The target is subunit IIA of a PTS system transporter from Lacticaseibacillus rhamnosus.

Target sequence: MKIDRILVFTNVNLKTREEVYQFVVKQEFPSDIENAKKLSRELVDREAQGNIQIAESIVLPHAECNYIQRSKLLLIKTQRSIDTWSSDIHDIKVVIVMLLKSDESRNVKMQFVDIMRQLGKDELIEQLLSEDDPELLLKLLS

The site centers on a target helix that presents nonpolar M110, V113, M116 and L119 alongside positively charged R106, K109 and R117, with G120 and acidic D122 nearby. Strand residues H62, E64 and L100 and the N51 to E56 loop border it.

The starting design is a 63-residue minibinder: MSFLLKLFSKFSGNGHSFWEFVKFYDNNSEEDFEEMDDDEIYIFFNFFLDELINYRKKKLKKR

Modelled complex:
């Protein structure tokens, strides 16, 4: 029951960090405008605490919030690279968003730890950049 | 003593690699995972995330 928390989106037409975060919060809160605004702000604020770039074209935005109902990981591959993500981060093609609810279970947190362990591997990073099939990308992260 | 105290005493400095940390985690995770309370799991999760990000950041700077 490890992988039902991973959502994969490929070939999406998102050109800026703001567009990516709006896409993410709409997936999480399609009807709750206030929580969508909170989550978007939290992702930006958390990014200011430390660099989120984990590879030359990959960022790992993350947030832990008490209003998130289900912890999940969103793998987003854009149609074209995002030329400027932030002042220090450029040419982003892959966005990996980790959303964690505040009182998440040990078992689910361990599943995310296992994904973080895999993201240390250069082979996985290269595969995430080269692979475009959503089902194969899902398998790479499971 | 708690797993987090062992972890921090062993990895408080910058003289370790990410893979040394992963190996330490793998050798202890099943048993120590069951002993940690919710606050300890939260701290451990964020510590692991910080270790990954620092490791990947260092690799980006080295070409």
């Amino acid at each position: 029951m490890k992988i039902d928390r991973i959502l994969v989106f490929t070939n999406v037409n998102l050109k800026t960090r703001e567009e990516v975060y709006q896409f993410v919060v709409k997936q999480e809160f399609p009807s709750d405008i206030e929580n969508a605004k909170k989550l978007s702000r939290e992702l930006v604020d958390r990014e200011a605490q430390g660099n989120i770039q984990i590879a030359e074209s990959i960022v790992l935005p993350h947030a832990e919030c008490n209003y998130i109902q289900r912890s999940k990981l969103l793998l987003i591959k854009t149609q074209r690279s995002i030329d400027t993500w932030s002042s220090d981060i450029h040419d982003i093609k892959v966005v990996i968003v980790m959303l964690l609810k505040s009182d998440e279970s040990r078992n689910v947190k361990m599943q995310f730890v296992d994904i973080m362990r895999q993201l240390g591997k250069d082979e996985l990073i290269e595969q995430l950049l080269s692979e475009d099939d959503p089902e194969l990308l899902l398998k790479l992260l499971s | 003593m708690s797993f987090l105290l062992k972890l921090f005493s062993k990895f408080s400095g910058n003289g370790h690699s990410f893979w040394e940390f992963v190996k330490f985690y793998d050798n202890n995770s099943e048993e120590d995972f069951e002993e940690m309370d919710d606050d300890e799991i939260y701290i451990f999760f964020n510590f692991f995330l910080d270790e990954l990000i620092n490791y990947r950041k260092k690799k980006l700077k080295k070409r």

Its fourth helix supplies most of the interface, supported by the second and third. Each mutant is compared with the parent sequence, the best design up to that point. All structures and binding outcomes here are computer predictions, not measurements.

## Mutant 1

What does L52I+R63K do?

Prediction: Predicted affinity decreases, so the starting design remains the parent sequence. Binder I52, in helix 4, additionally reaches target I54 and G120, and binder K63 pairs with target E56. However, binder W19 and V22 lose their contacts, suggesting that local additions come at the expense of helix 2.

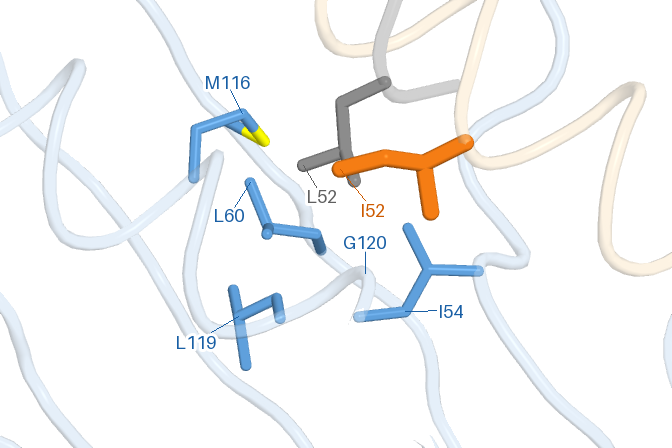
L52I is shown with the old side chain in gray, the new in orange, and target residues including I54, M116 and L119 in blue. Only one of the repeated predictions is pictured each time, with dashes for its possible hydrogen bonds; the text counts only contacts that most of the models share.

## Mutant 2

How does F45R affect binding?

Prediction: It is predicted to boost binding and is carried forward. The helix 4 arginine keeps phenylalanine's contacts with target L100, K109, V113 and M116 but loses F112. Binder I41 and Y42 newly touch target M110 and K109, respectively. Arginine's flexible hydrocarbon stem may preserve packing while letting its neighbors settle closer.

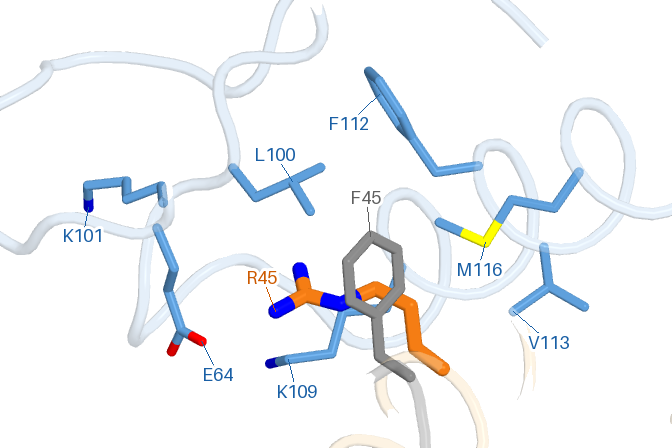
F45R is shown among target L100, K109, F112, V113 and M116.

## Mutant 3

What follows from R45M+F48Y+R56L?

Prediction: The predicted loss is large, with no reliable binding arrangement. All three positions lie in helix 4. Leucine cannot reproduce binder R56's salt bridge to target D122 or its side-chain hydrogen bonding, while tyrosine adds a hydroxyl near target V113 and M116. Either could matter, as could losing binder R45.

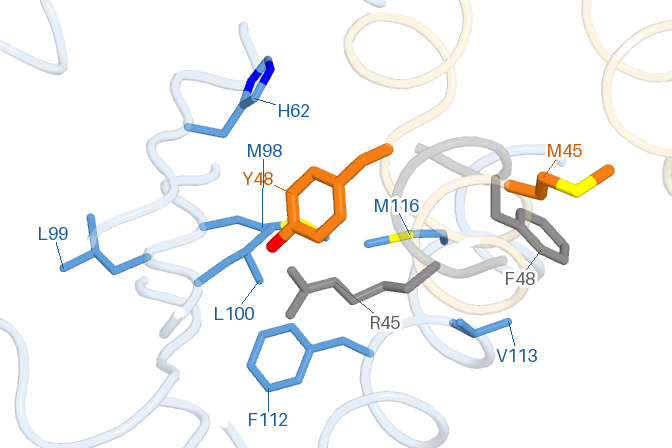
R45M+F48Y is overlaid on the parent sequence's pose near target L100, V113 and M116.

## Mutant 4

How does F18W+I41V+L52V fare?

Prediction: Predicted affinity falls sharply, and the binder cannot be placed with confidence. The valines shorten side chains that meet target R106, K109 and M110 (binder 41) and target M116 and L119 (binder 52). Tryptophan enlarges a helix 2 ring lying against target R117 and G120. Both lost packing and crowding are plausible.

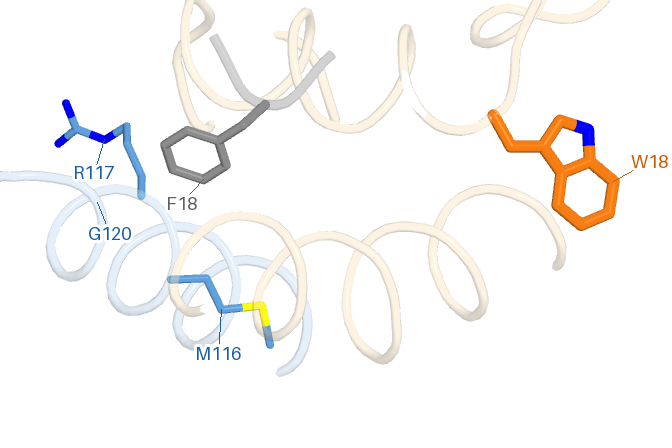
F18W is overlaid on the parent sequence's pose beside target M116, R117 and G120.

## Mutant 5

What is the effect of Y25H+E34H+K59L?

Prediction: It is expected to hurt greatly, leaving the binding geometry uncertain. In the parent sequence, Y25 spans target M110, V113, D114 and R117, K59 pairs with target D122, and E34 only grazes target R106. The smaller ring and missing charge pair are the likelier causes.

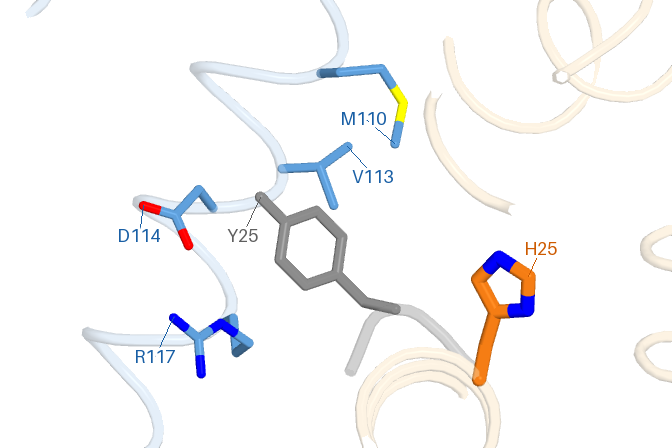
Y25H is overlaid on the parent sequence's pose near target M110, V113, D114 and R117.

## Mutant 6

What happens with E34D?

Prediction: Predicted binding is essentially unchanged, and the substitution is not kept. Either acid at this helix 3 position only brushes target R106, so side-chain length seems to matter little.

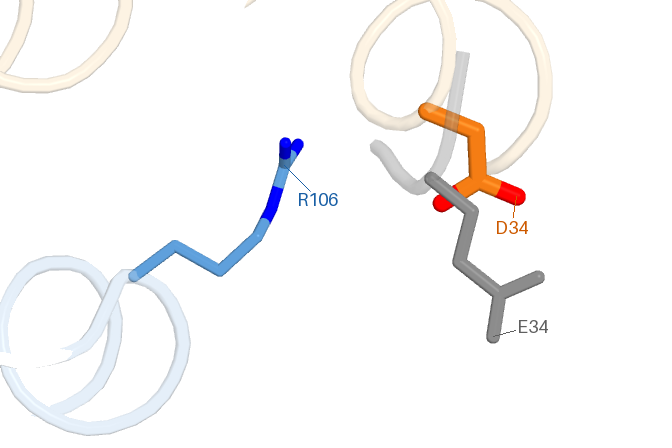
E34D is shown beside target R106.

## Mutant 7

What does Y25Q+I41E+Y42R do?

Prediction: The predicted effect is strongly negative, and no dependable complex emerges. The binder loses Y25's broad aromatic surface, gains a charge where I41 meets target R106, K109 and M110, and replaces the tyrosine that hydrogen-bonds to target E64. Seemingly complementary charges may not compensate for lost packing.

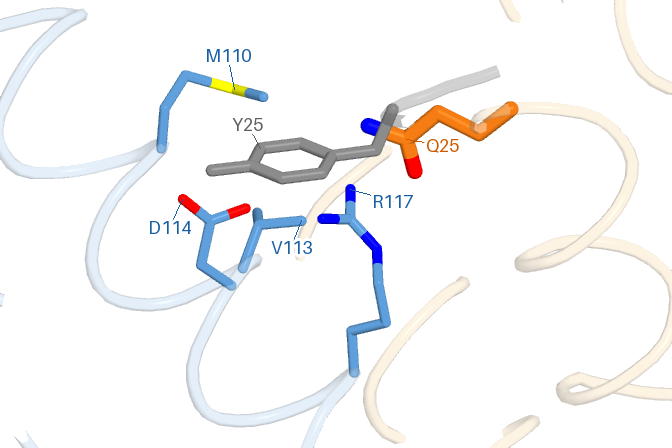
Y25Q is shown with target M110, V113, D114 and R117.

## Mutant 8

How does Y42E+N46D+F48I compare?

Prediction: The predicted effect is roughly neutral, and the parent sequence stays. Binder E42 forms a salt bridge with target K109 and a hydrogen bond to the target D103 backbone, but both new acids approach target E64. Attraction and repulsion may cancel. Binder I48 retains target V113 and M116 while losing R117.

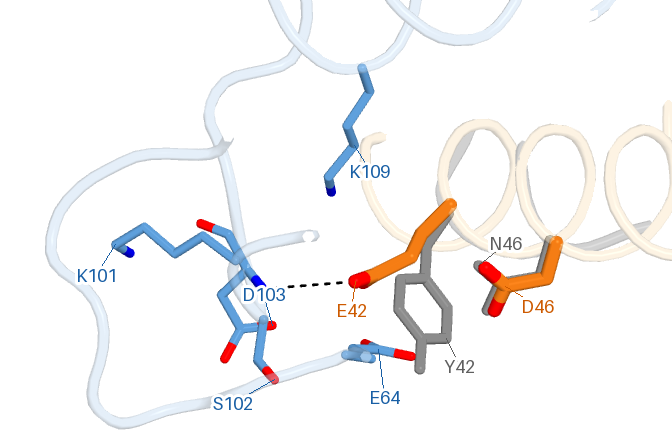
Y42E+N46D is shown near target E64, D103 and K109.

## Mutant 9

What comes of F33L+I53L?

Prediction: Predicted affinity increases, and both substitutions are kept. Binder L33, in helix 3, loses target M110 but preserves its backbone hydrogen bond to target R106. Binder L53, in helix 4, still only skims the target, while binder L49 newly reaches target M98. These small shifts do not clearly explain the result.

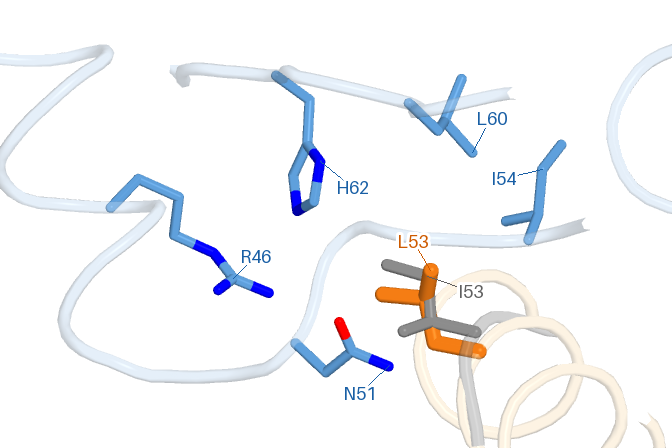
I53L is shown with target R46, N51, I54, L60 and H62.

## Mutant 10

How does Y42Q+F48M+Y55H affect binding?

Prediction: Predicted affinity holds about level, so the parent sequence stays. Binder Q42 hydrogen-bonds to target E64 and K109, binder M48 covers target V113 and M116, and binder H55 bonds to the target G120 backbone. Contacts lost at binder positions 48, 49 and 56 may offset the additions.

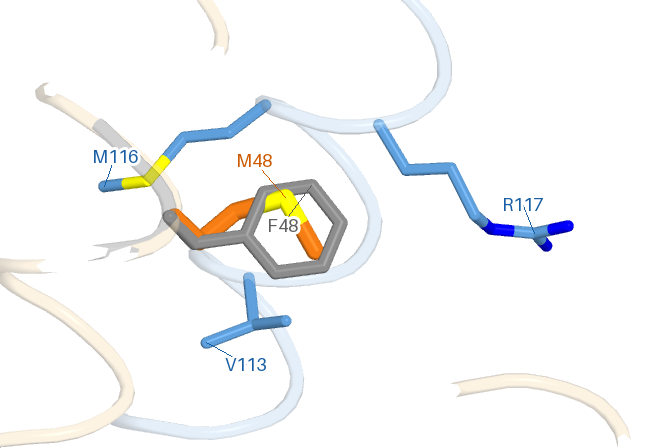
F48M is shown against target V113, M116 and R117.

## Mutant 11

What does F18L do?

Prediction: It is predicted to diminish binding severely, with no trustworthy placement of the binder. The original helix 2 ring rests on target G120. Glycine leaves its backbone exposed, and a flat aromatic ring probably covers that surface better than a shorter, branched leucine.

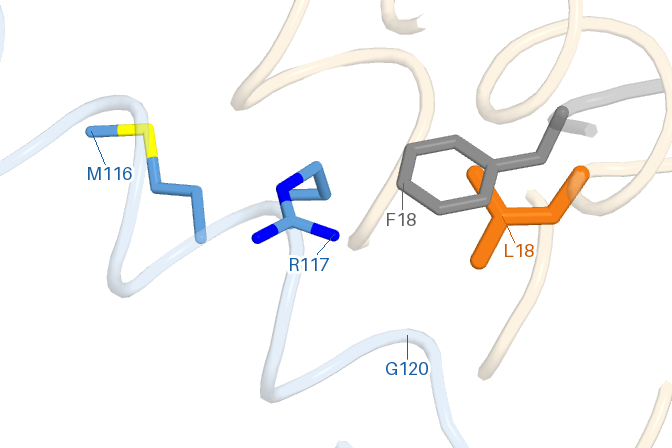
F18L is shown near target M116, R117 and G120.

## Mutant 12

What happens with M36L+F48M+R56S?

Prediction: The result is a predicted loss. Binder S56 hydrogen-bonds to the target I54 backbone but lacks arginine's salt bridge to target D122 and bonds to the target backbone at L119, G120 and K121. This is the likeliest cause, since binder loop position 36 keeps its backbone bond to target R106 and F48M appears tolerated in mutant 10.

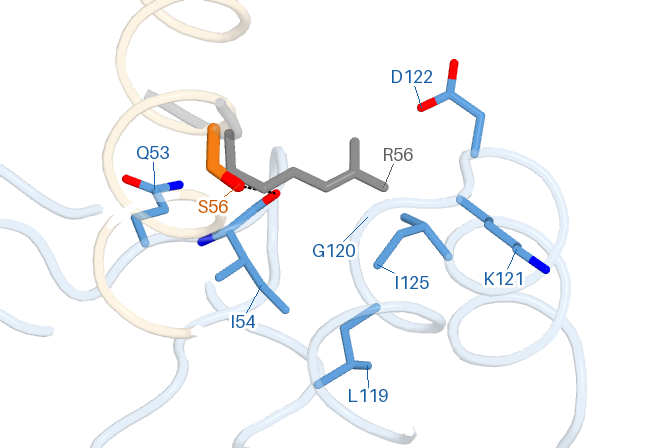
R56S is shown among target I54, L119, G120, K121 and D122.

## Mutant 13

How does F3E+D37T+F48M fare?

Prediction: It is expected to help, and all three substitutions enter the parent sequence. Binder E3, in helix 1, makes no persistent target contact, and loop residue T37 only grazes target R106. Binder M48 retains target V113 and M116, while binder L53 newly engages target N51 and I52. Helix 4 may sit better, but no single substitution can be credited.

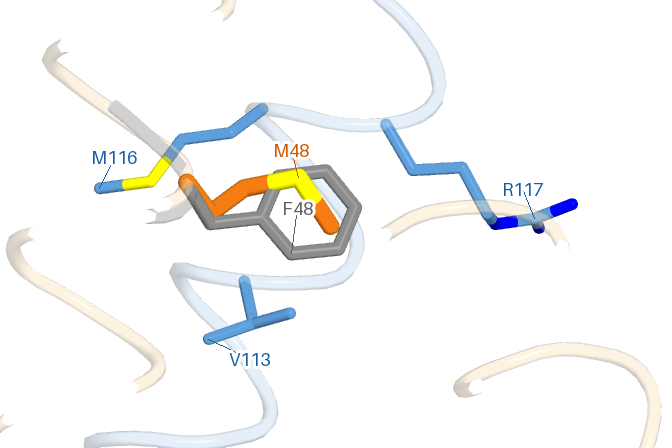
F48M is shown beside target V113, M116 and R117.

## Mutant 14

What is the effect of M48S?

Prediction: Predicted affinity drops steeply, and the complex loses a well-defined arrangement. Methionine lies against target V113 and M116. Small, polar serine probably leaves this hydrophobic patch poorly covered.

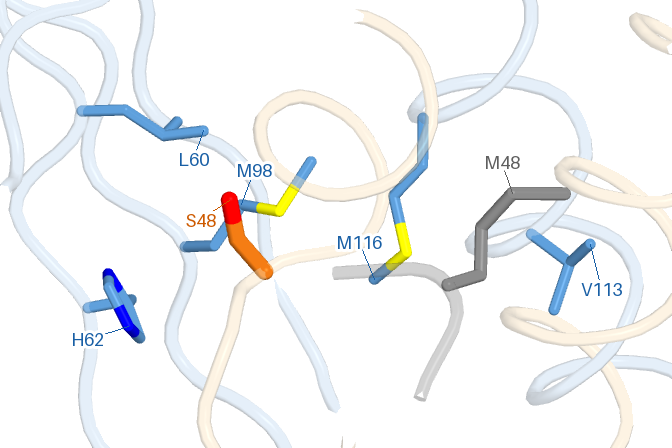
M48S is overlaid on the parent sequence's pose near target H62, V113 and M116.

## Mutant 15

What follows from S12V+Y42Q+L60M?

Prediction: A large predicted loss follows. Binder loop position 12 still has no stable target contact, and binder M60 adds target I54. Binder Q42 hydrogen-bonds to target E64 and K109 but loses packing against E64 and S102, and binder E34 loses its backbone bond to target R106. Because Y42Q also occurs in neutral mutant 10, these contacts do not readily explain the size of the drop.

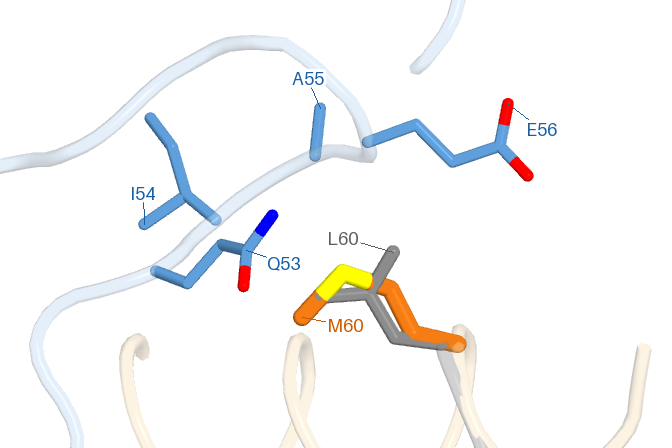
L60M is shown with target Q53, I54, A55 and E56.

## Mutant 16

How does V22S+Y42Q compare?

Prediction: It is expected to hurt substantially. Binder S22 adds hydrogen bonds to target R117, yet binder Y25 loses target V113 and binder E34 loses its bond to target R106. Binder Q42 makes hydrogen bonds without tyrosine's packing. New polar contacts appear to be a poor exchange for close packing here.

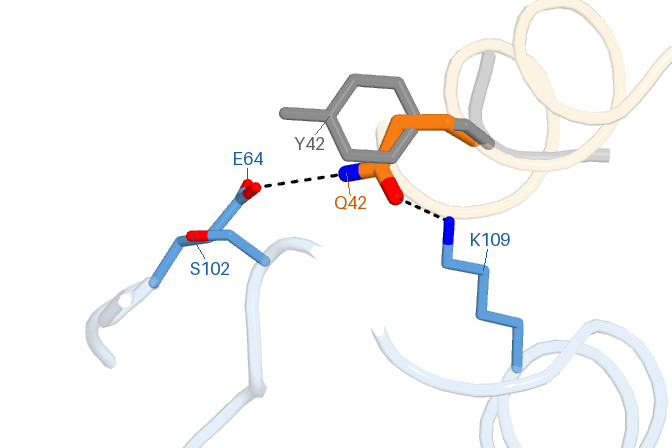
Y42Q is shown near target E64, S102 and K109.

## Mutant 17

What does F18E+Y25L+L60I do?

Prediction: Predicted affinity decreases greatly. Binder E18 no longer holds target G120, binder L25 only brushes target R117, and binder M48 loses target M116. Binder I60 touches more of the target loop, apparently too little to make up for removing two helix 2 rings.

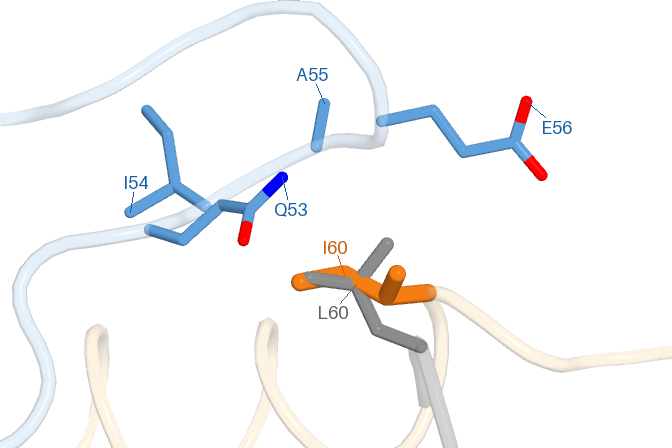
L60I is shown beside target Q53, I54, A55 and E56.

## What this target wants

The best design is mutant 13, which carries F3E+F33L+D37T+F45R+F48M+I53L and is predicted to bind far better than the starting design.

Final sequence: MSELLKLFSKFSGNGHSFWEFVKFYDNNSEEDLEEMTDDEIYIFRNFMLDELLNYRKKKLKKR

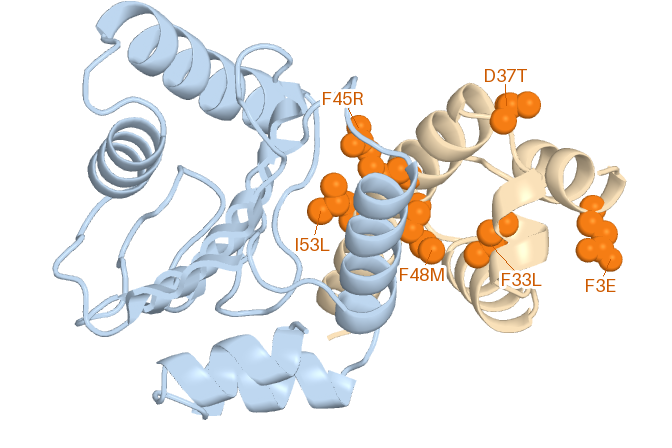
The final complex shows the target in pale blue, the binder in pale orange, and side chains that differ from the start as orange spheres.

The predictions favor hydrophobic coverage of the target helix from M110 to L119, supplied by binder I41, F44, M48, L49 and L52. Position 48 appears to need nonpolar bulk, and at position 45 arginine is preferred to phenylalanine. In binder helix 2, they favor phenylalanine at 18 over target G120 and, on evidence from combined substitutions, tyrosine at 25.

Polar contacts frame this core. Binder D38 and the backbone at 33, 34 and 36 hold target R106, while long, positive side chains at binder 56 and 59 pair with target D122.

The predictions most directly disfavor leucine at binder 18 and serine at 48. The combined substitutions also caution against removing binder R56, or trading packing at binder 22, 25 and 41 for polar groups, even where a new hydrogen bond is available.